# Reading a minibinder's interface with a HIT domain-containing protein

The target is a HIT domain-containing protein, or possibly one domain of it: MASNGEPQQDCLFCKIVAGEVPATLVRETDTTVAFRDINPQAPTHVLVIPKAHYPDAASLAAAAPEVAADVLREAGEVAALEKITPADGEGPGVGYRVVFNTGAGAGQTVFHAHAHVLGGRGLEWPPG

The starting design is a minibinder of 73 residues: SLAERFKANPAAARILRALLRSFAEEHGLEFEDDEEEPFSERAGAFFERAQRIARERGISVSLLMQLVRYLQQ

Predicted structure:
Amino acid sequence: MASNGEPQQDCLFCKIVAGEVPATLVRETDTTVAFRDINPQAPTHVLVIPKAHYPDAASLAAAAPEVAADVLREAGEVAALEKITPADGEGPGVGYRVVFNTGAGAGQTVFHAHAHVLGGRGLEWPPG
Amino acid sequence: SLAERFKANPAAARILRALLRSFAEEHGLEFEDDEEEPFSERAGAFFERAQRIARERGISVSLLMQLVRYLQQ
């Protein structure tokens, strides 16, 4: 593994976790933080991240599977809070997508694992 | 332009301000925050100044560039 989960001084999301830069927090647990994306692509666009630093979802899942599960669980909690689950209605605007971008070629710009929770409008294929 | 992007995105500008304040403190530089004008209006100029100083002194701007890439996605 290339990382042991320790905060990185050159990581923007580690600084958000530490409270050193501002973010609009949505939820926080012992292992995760959820905050609004500064450049939202949907009416709901929330990032769910581990507090521990791993560069991507695969690294996170390999090194800390329980924290990876926490991230997925918290994505669901965000969706419930935002009222975008299937139980909240029918049609465009309910249902949500959880996306992990891995690598610059897939649009990853911050190399701290994060799940995008997207909803509040119709979501289409192709995804990009 | 970056200046226009920060001007249009107050959340990004707030992050930039926090990063620039930390940069100035770490490297013994003055950081003046004129409360009469929103930081978002001046963010581009501050960003360019920080890049110039970092280049002259051989200081890393990796956090500033992360914010730029994030803002542009």
């Amino acid at each position: 593994m290339a990382s042991n989960g320790e905060p990185q001084q050159d990581c923007l999301f580690c600084k958000i976790v530490a409270g050193e830069v501002p973010a609009t927090l949505v939820r926080e647990t012992d292992t995760t933080v959820a905050f609004r994306d500064i450049n939202p692509q949907a009416p709901t666009h929330v990032l769910v991240i581990p507090k521990a630093h791993y560069p991507d979802a695969a690294s996170l899942a390999a090194a800390a599977p329980e924290v990876a599960a926490d991230v997925l669980r918290e994505a669901g909690e965000v969706a419930a809070l935002e009222k975008i689950t299937p139980a909240d209605g029918e049609g465009p605007g309910v249902g949500y997508r959880v996306v992990f971008n891995t690598g610059a070629g897939a649009g990853q710009t911050v190399f701290h694992a994060h799940a995008h929770v997207l909803g509040g409008r119709g979501l289409e294929w192709p995804p990009g | 332009s970056l200046a226009e992007r920060f001007k249009a995105n107050p959340a990004a500008a707030r992050i930039l301000r926090a990063l620039l304040r930390s940069f100035a403190e770490e490297h013994g530089l003055e950081f003046e925050d004129d409360e009469e004008e929103p930081f978002s209006e001046r963010a581009g100029a501050f960003f360019e100044r920080a890049q110039r100083i970092a280049r002259e002194r051989g200081i890393s701007v990796s956090l500033l560039m992360q914010l730029v890439r994030y803002l542009q996605q």

The site combines several parts of the target. A helix supplies hydrophobic L12, F13 and I16, a loop adds V21 and P22, and strands contribute F35 and L47. Another loop places I38 between polar D37 and N39, while D10 and T109 offer further hydrogen-bonding groups.

The binder starts with I15, A18 and L19 of its helix 2 against target V21. On binder helix 4, L63 rests on the target around C11, Q66 hydrogen-bonds to the target backbone, and Y70 donates a hydrogen bond to target D37.

All structures and effects here are computed predictions, not measurements. Each variant is made from the best design so far, the incumbent, and compared with it.

## M65->E

The substitution M65->E in binder helix 4 makes predicted binding stronger. Neither methionine nor glutamate keeps a consistent contact with the target, and elsewhere binder Y70 loses its packing against target L12. A charged side chain generally suits an exposed position, but the contacts do not explain this gain. The variant becomes the incumbent, so E65 is carried forward.

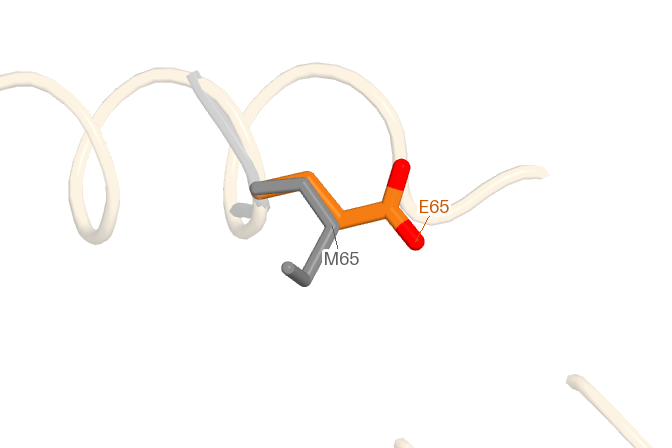
M65->E, with the old side chain gray and the new one orange; target residues, blue in close-ups, are too distant to be drawn here. The close-ups each come from a single predicted structure, whose polar contacts are dashed; the text counts only contacts that most of the models share.

## I15->L and Q73->N

Pairing I15->L in helix 2 with Q73->N at the binder's C-terminus has a large negative predicted effect. Isoleucine lies against target V21 and P22, whereas leucine keeps V21 and trades P22 for L12. Asparagine, one methylene shorter than glutamine, loses the hydrogen bond to target T109 and only grazes N39. New contacts from binder R14, A18 and L19 apparently do not compensate, and either substitution could be responsible.

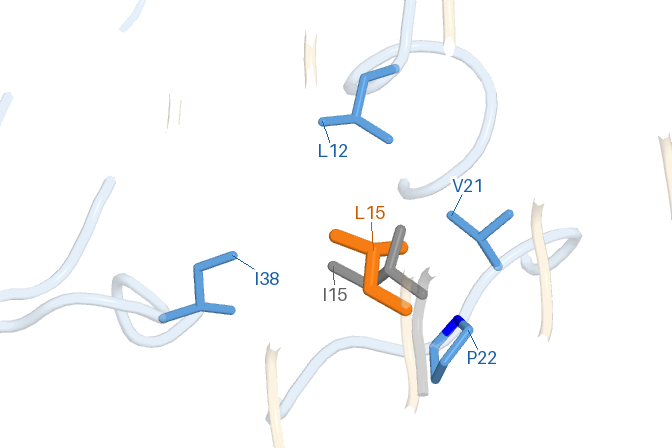
Binder I15->L beside target L12, V21, P22 and I38.

## L63->E and Y70->F

With L63->E and Y70->F, both in helix 4, predicted binding is much weaker. Glutamate forms a salt bridge with target K15 but gives up leucine's contact with target L12. Phenylalanine keeps tyrosine's packing partners and adds target L47, yet has no hydroxyl to bond with D37. Either loss may outweigh the gains: a new salt bridge does not guarantee a better interface.

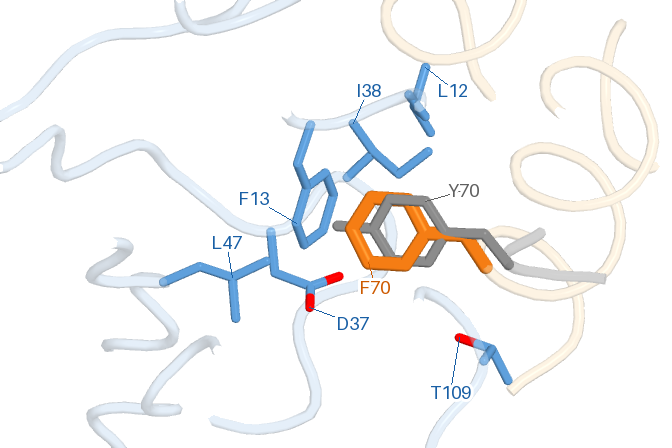
Binder Y70->F among target L12, F13, D37, I38, L47 and T109.

## L67->W

Introducing L67->W in helix 4 weakens predicted binding greatly. The leucine makes only glancing contact with target L12 and I38, which might suggest room to grow. With tryptophan, however, the binder cannot be placed reliably on the target. The ring may be too bulky, although there are no trustworthy new contacts to check that against.

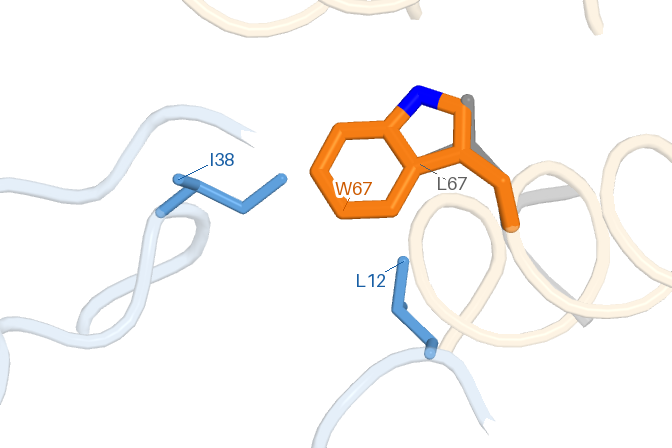
Binder L67->W near target L12 and I38.

## S62->T and L71->F

The predicted effect of S62->T with L71->F is strongly negative. In the incumbent, these helix 4 residues just brush the target, S62 at D10 and L71 at N39. Threonine adds a branch near the backbone and phenylalanine adds a rigid ring. The resulting complex is too uncertain to show which matters.

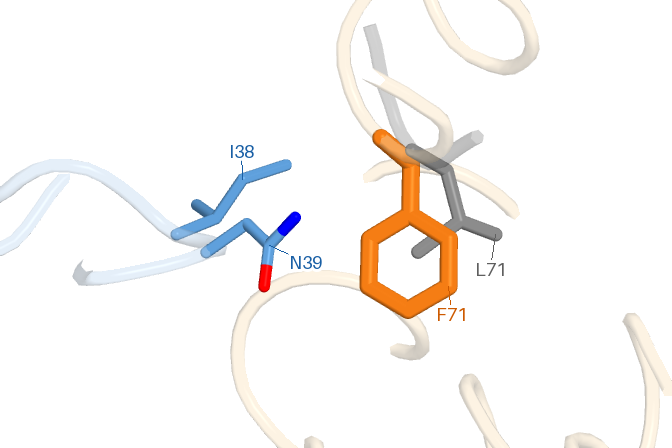
Binder L71->F next to target I38 and N39.

## L63->F and L67->A

This variant combines L63->F and L67->A, and its predicted binding is far weaker. Binder L63 normally fits against target D10, C11, L12 and K15, with L67 one helical turn away. Enlarging one while shrinking the other leaves no dependable binding arrangement, which suggests that hydrophobic volume cannot simply be moved along this helix.

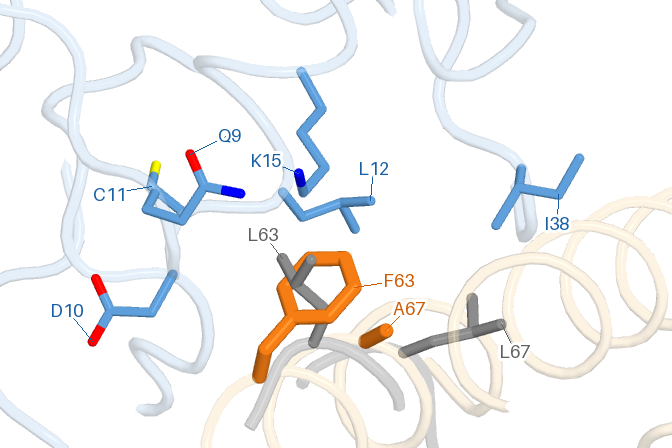
Binder L63->F and L67->A with target Q9, D10, C11, L12, K15 and I38.

## I15->L

On its own, I15->L has a large negative predicted effect. Where isoleucine meets target V21 and P22, the leucine variant has no well-defined placement at all. The two side chains are isomers, so shape is the likely issue. This substitution could also account for the earlier loss alongside Q73->N, though the effect of that partner remains unknown.

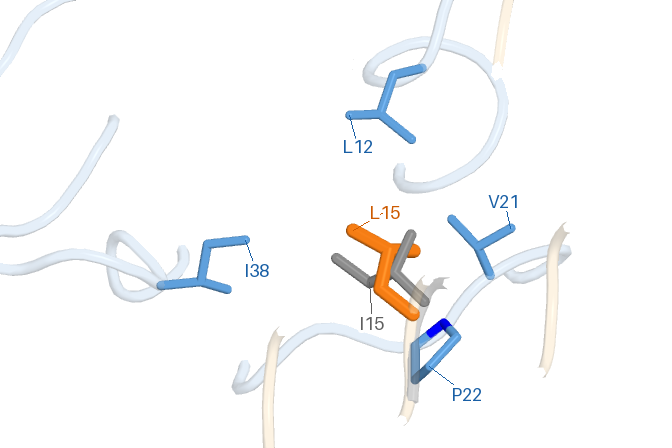
Binder I15->L shown with target L12, V21, P22 and I38.

## L67->I

Predicted binding becomes much weaker with L67->I. Leucine's light contact with target L12 and I38 gives way to an unreliable complex. Because the side chain is no larger, bulk alone cannot explain this position's sensitivity. Leucine's shape may support helix 4 or its packing within the binder.

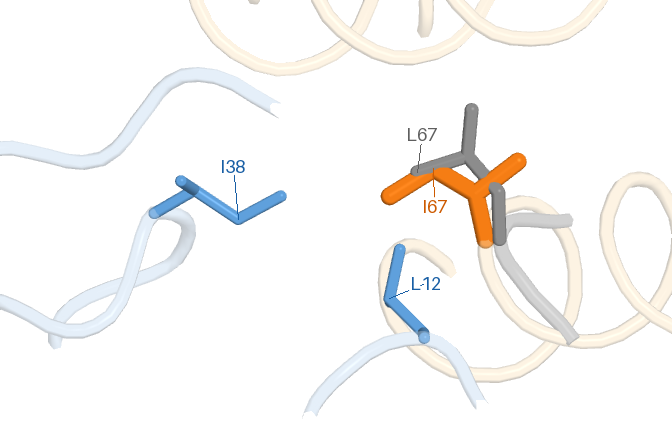
Binder L67->I alongside target L12 and I38.

## A18->M and L19->K

Together, A18->M and L19->K in helix 2 make predicted binding far weaker. The original alanine skims target E20 and P22, and the leucine skims target L12 and V21. Lysine would bring a charge to those hydrophobic neighbors, and methionine needs more room than alanine. Both explanations are tentative, since the variant's position on the target is unresolved.

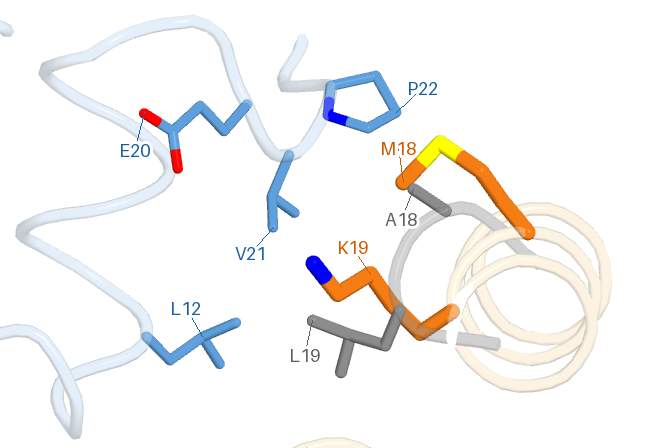
Binder A18->M and L19->K near target L12, E20, V21 and P22.

## A18->V and Y70->W

Together, A18->V in helix 2 and Y70->W in helix 4 make predicted binding far stronger. Valine turns a marginal contact with target P22 into steady packing. Tryptophan retains tyrosine's contacts with target F13, D37 and I38 and extends to L12, I16, F35 and L47. It also keeps a hydrogen bond to D37, which its indole NH can donate. Binder A11 loses contact with target I38.

A broad ring with a donor seems well matched to a hydrophobic pocket containing an aspartate, but the gain belongs to the pair. The new incumbent carries V18 and W70 along with E65.

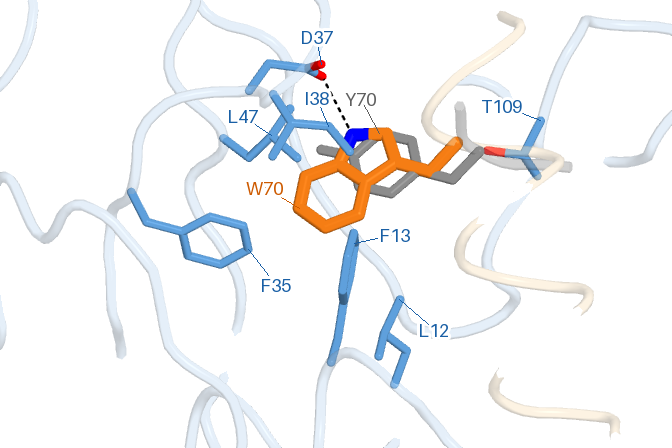
Binder Y70->W among target L12, F13, F35, D37, I38, L47 and T109.

## L67->V

On this incumbent, L67->V has a negative predicted effect. Valine, like leucine, only grazes target L12 and I38, while binder Q73 gains packing with target T109 and a hydrogen bond to the backbone of G107. These contacts do not explain the loss. Valine and isoleucine both favor helices less than leucine does, which would fit a structural role for L67.

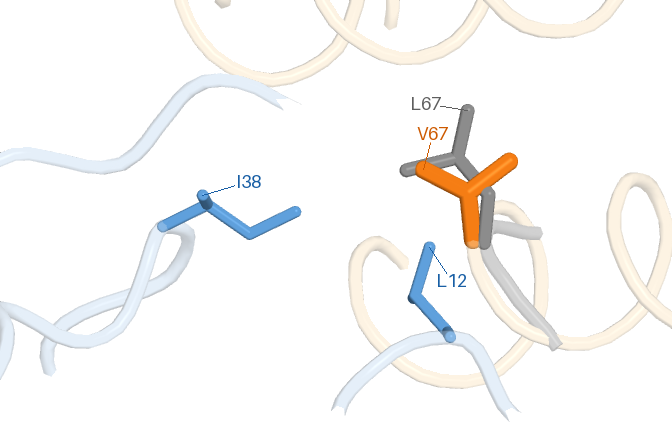
Binder L67->V beside target L12 and I38.

## W70->Y and L71->F

Combining the reversion W70->Y with L71->F leaves predicted binding much weaker. Tyrosine still bonds to target D37, and it adds a hydrogen bond to the I38 backbone and contact with V110. However, it loses target L12, I16, F35 and L47, and binder Q66 also stops packing against L12. Phenylalanine leans on target I38 and preserves the binder's backbone bond to N39. Poorer filling of the pocket may contribute, though this variant does not separate the substitutions.

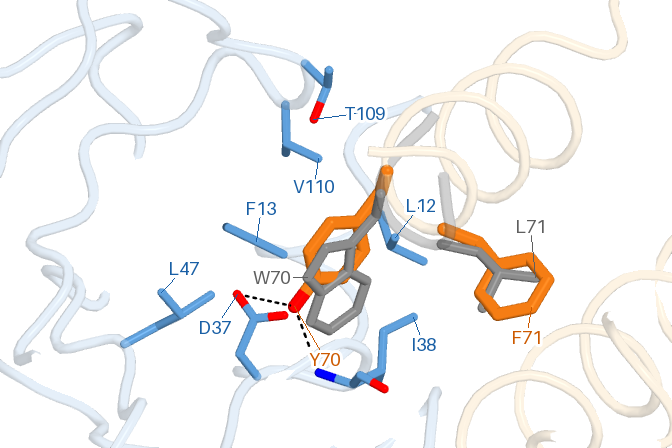
Binder W70->Y and L71->F with target L12, F13, D37, I38, L47, T109 and V110.

## L63->F and L71->I

For L63->F with L71->I, the predicted effect is negative. Phenylalanine keeps target D10, L12 and K15 but loses C11. Isoleucine gains packing against target I38, while the hydrogen bond from its backbone to N39 disappears. Binder A11, V18 and L19 also pick up contacts, so the particular interactions lost may matter more than the added packing.

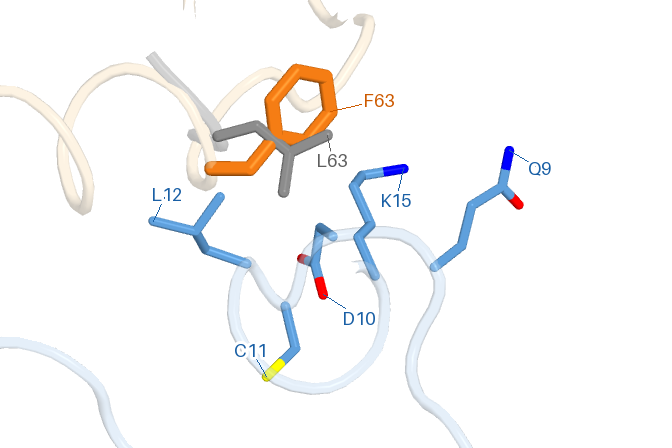
Binder L63->F near target Q9, D10, C11, L12 and K15.

## I15->Y

The helix 2 substitution I15->Y weakens predicted binding sharply. Tyrosine keeps target V21 and P22, reaches I16, A23 and I38, and hydrogen-bonds to the P22 backbone. Those richer contacts do not account for the outcome. Taken with I15->L, the result suggests that isoleucine's compact, beta-branched shape seats this helix better.

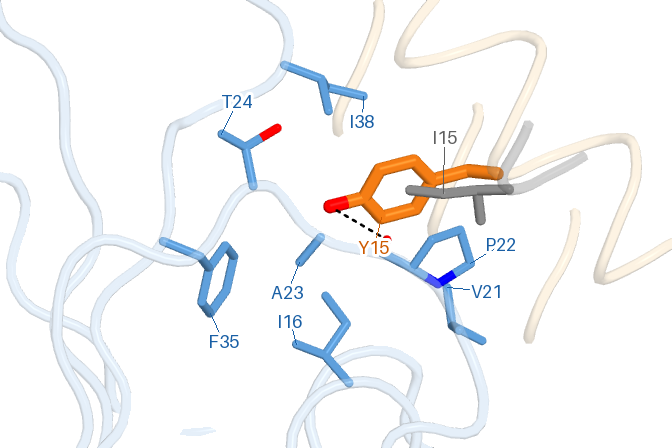
Binder I15->Y among target I16, V21, P22, A23, T24, F35 and I38.

## R69->Q and L71->F

Predicted binding is weaker when R69->Q accompanies L71->F in helix 4. Glutamine rests against target T109 as arginine does, and phenylalanine adds contact with target I38 while keeping the backbone bond to N39. No lost contact explains the result. Removing the positive charge or accommodating the ring could each carry a cost.

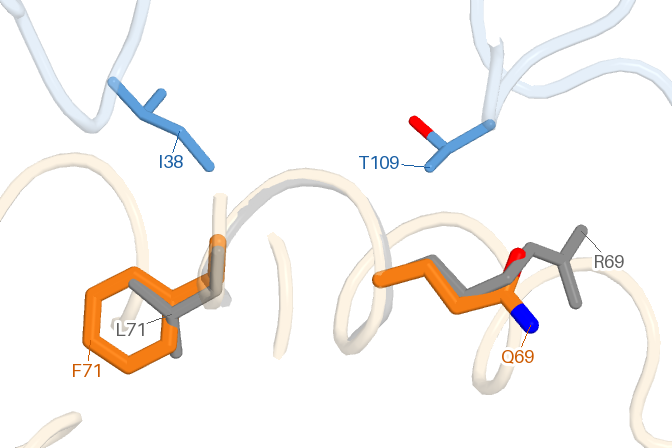
Binder R69->Q and L71->F with target I38 and T109.

## I15->V and W70->S

Shortening two side chains through I15->V and W70->S has a negative predicted effect. Valine holds on to target V21 but loses P22. Serine gives up tryptophan's pocket contacts and its bond to target D37, and merely brushes N39, T109 and V110. Binder Q66 gains contact with target V110. Lost packing plausibly contributes, but the contacts do not show why this decline is milder than that of W70->Y with L71->F.

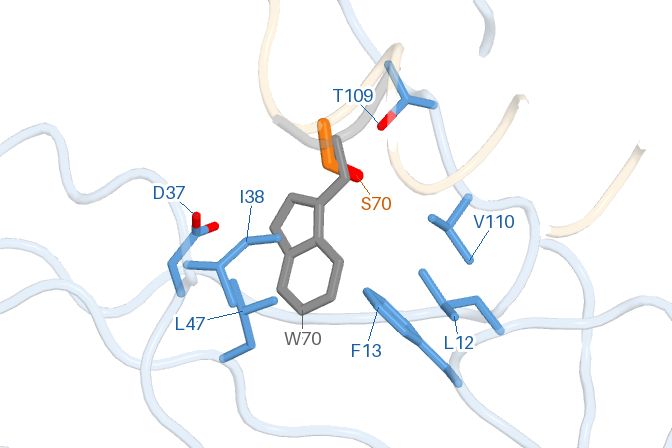
Binder W70->S with target L12, F13, D37, I38, L47, T109 and V110.

## L71->F

Made alone, L71->F gives weaker predicted binding. The backbone hydrogen bond to target N39 survives, the ring meets target I38, and binder R14 gains contact with target P22. The cause is not evident from these contacts, but the substitution is now isolated. Its cost is smaller than when paired with W70->Y, which supports a preference for tryptophan over tyrosine at binder position 70.

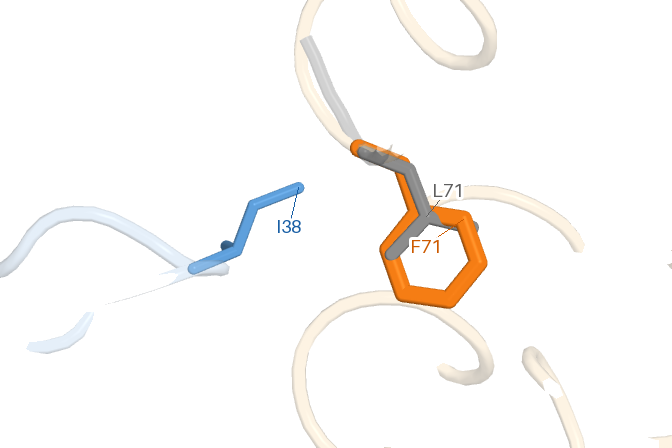
Binder L71->F next to target I38.

## A12->V and R69->G

With A12->V in helix 2 and R69->G in helix 4, the predicted effect is negative. Valine firms up alanine's faint contact with target I38, whereas glycine loses most of arginine's contact with target T109. Glycine also tends to destabilize helices. Both variants that replace R69 lose ground, but each has a second substitution, so the arginine's importance remains an inference.

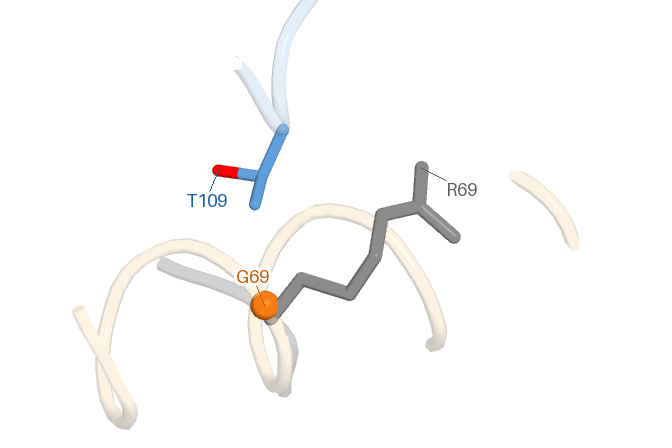
Binder R69->G beside target T109.

## The resulting design and what the target favors

The best design overall carries M65->E, A18->V and Y70->W: SLAERFKANPAAARILRVLLRSFAEEHGLEFEDDEEEPFSERAGAFFERAQRIARERGISVSLLEQLVRWLQQ

Its predicted binding is far stronger than that of the starting design, and its interface is modelled with confidence.

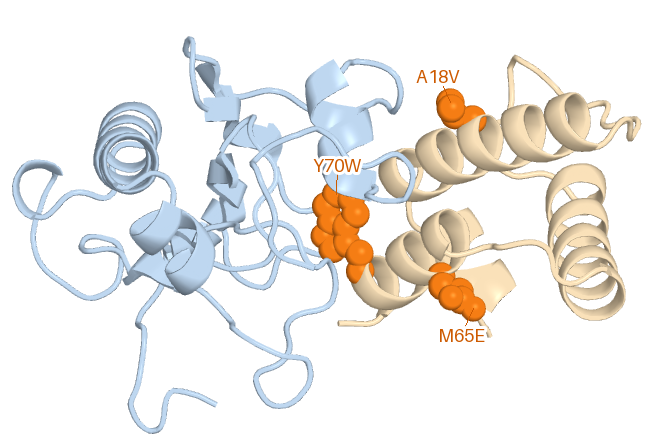
The whole final complex, with the target pale blue, the binder pale orange and the side chains that differ from the start as orange spheres.

The predictions favor a large aromatic side chain with a hydrogen-bond donor at binder position 70. Tryptophan covers target L12, F13, I16, F35, I38 and L47 while bonding to D37. On helix 2, they favor compact hydrophobic residues, with I15 against target V21 and P22 and V18 against P22, although V18 is never tested alone. Leucine at binder position 63 suits the target surface formed by D10, C11, L12 and K15.

Polar contacts surround this packing in the modelled complex. Binder N9 bonds to the backbone of target I38, and binder Q66 to the backbone of target D10 and L12, though neither is varied. The backbone of binder L71 bonds to target N39, and binder Q73 now bonds to target D37. Binder R69 rests on target T109, and glutamate is favored over methionine at position 65 without any steady target contact.

The predictions argue against leucine or tyrosine at binder position 15, phenylalanine at 71, and tryptophan, isoleucine or valine at 67, where leucine is preferred despite its light contact. They favor filling the pocket beside target D37 while preserving the side-chain shapes around it, since extra contacts elsewhere often come with weaker predicted binding.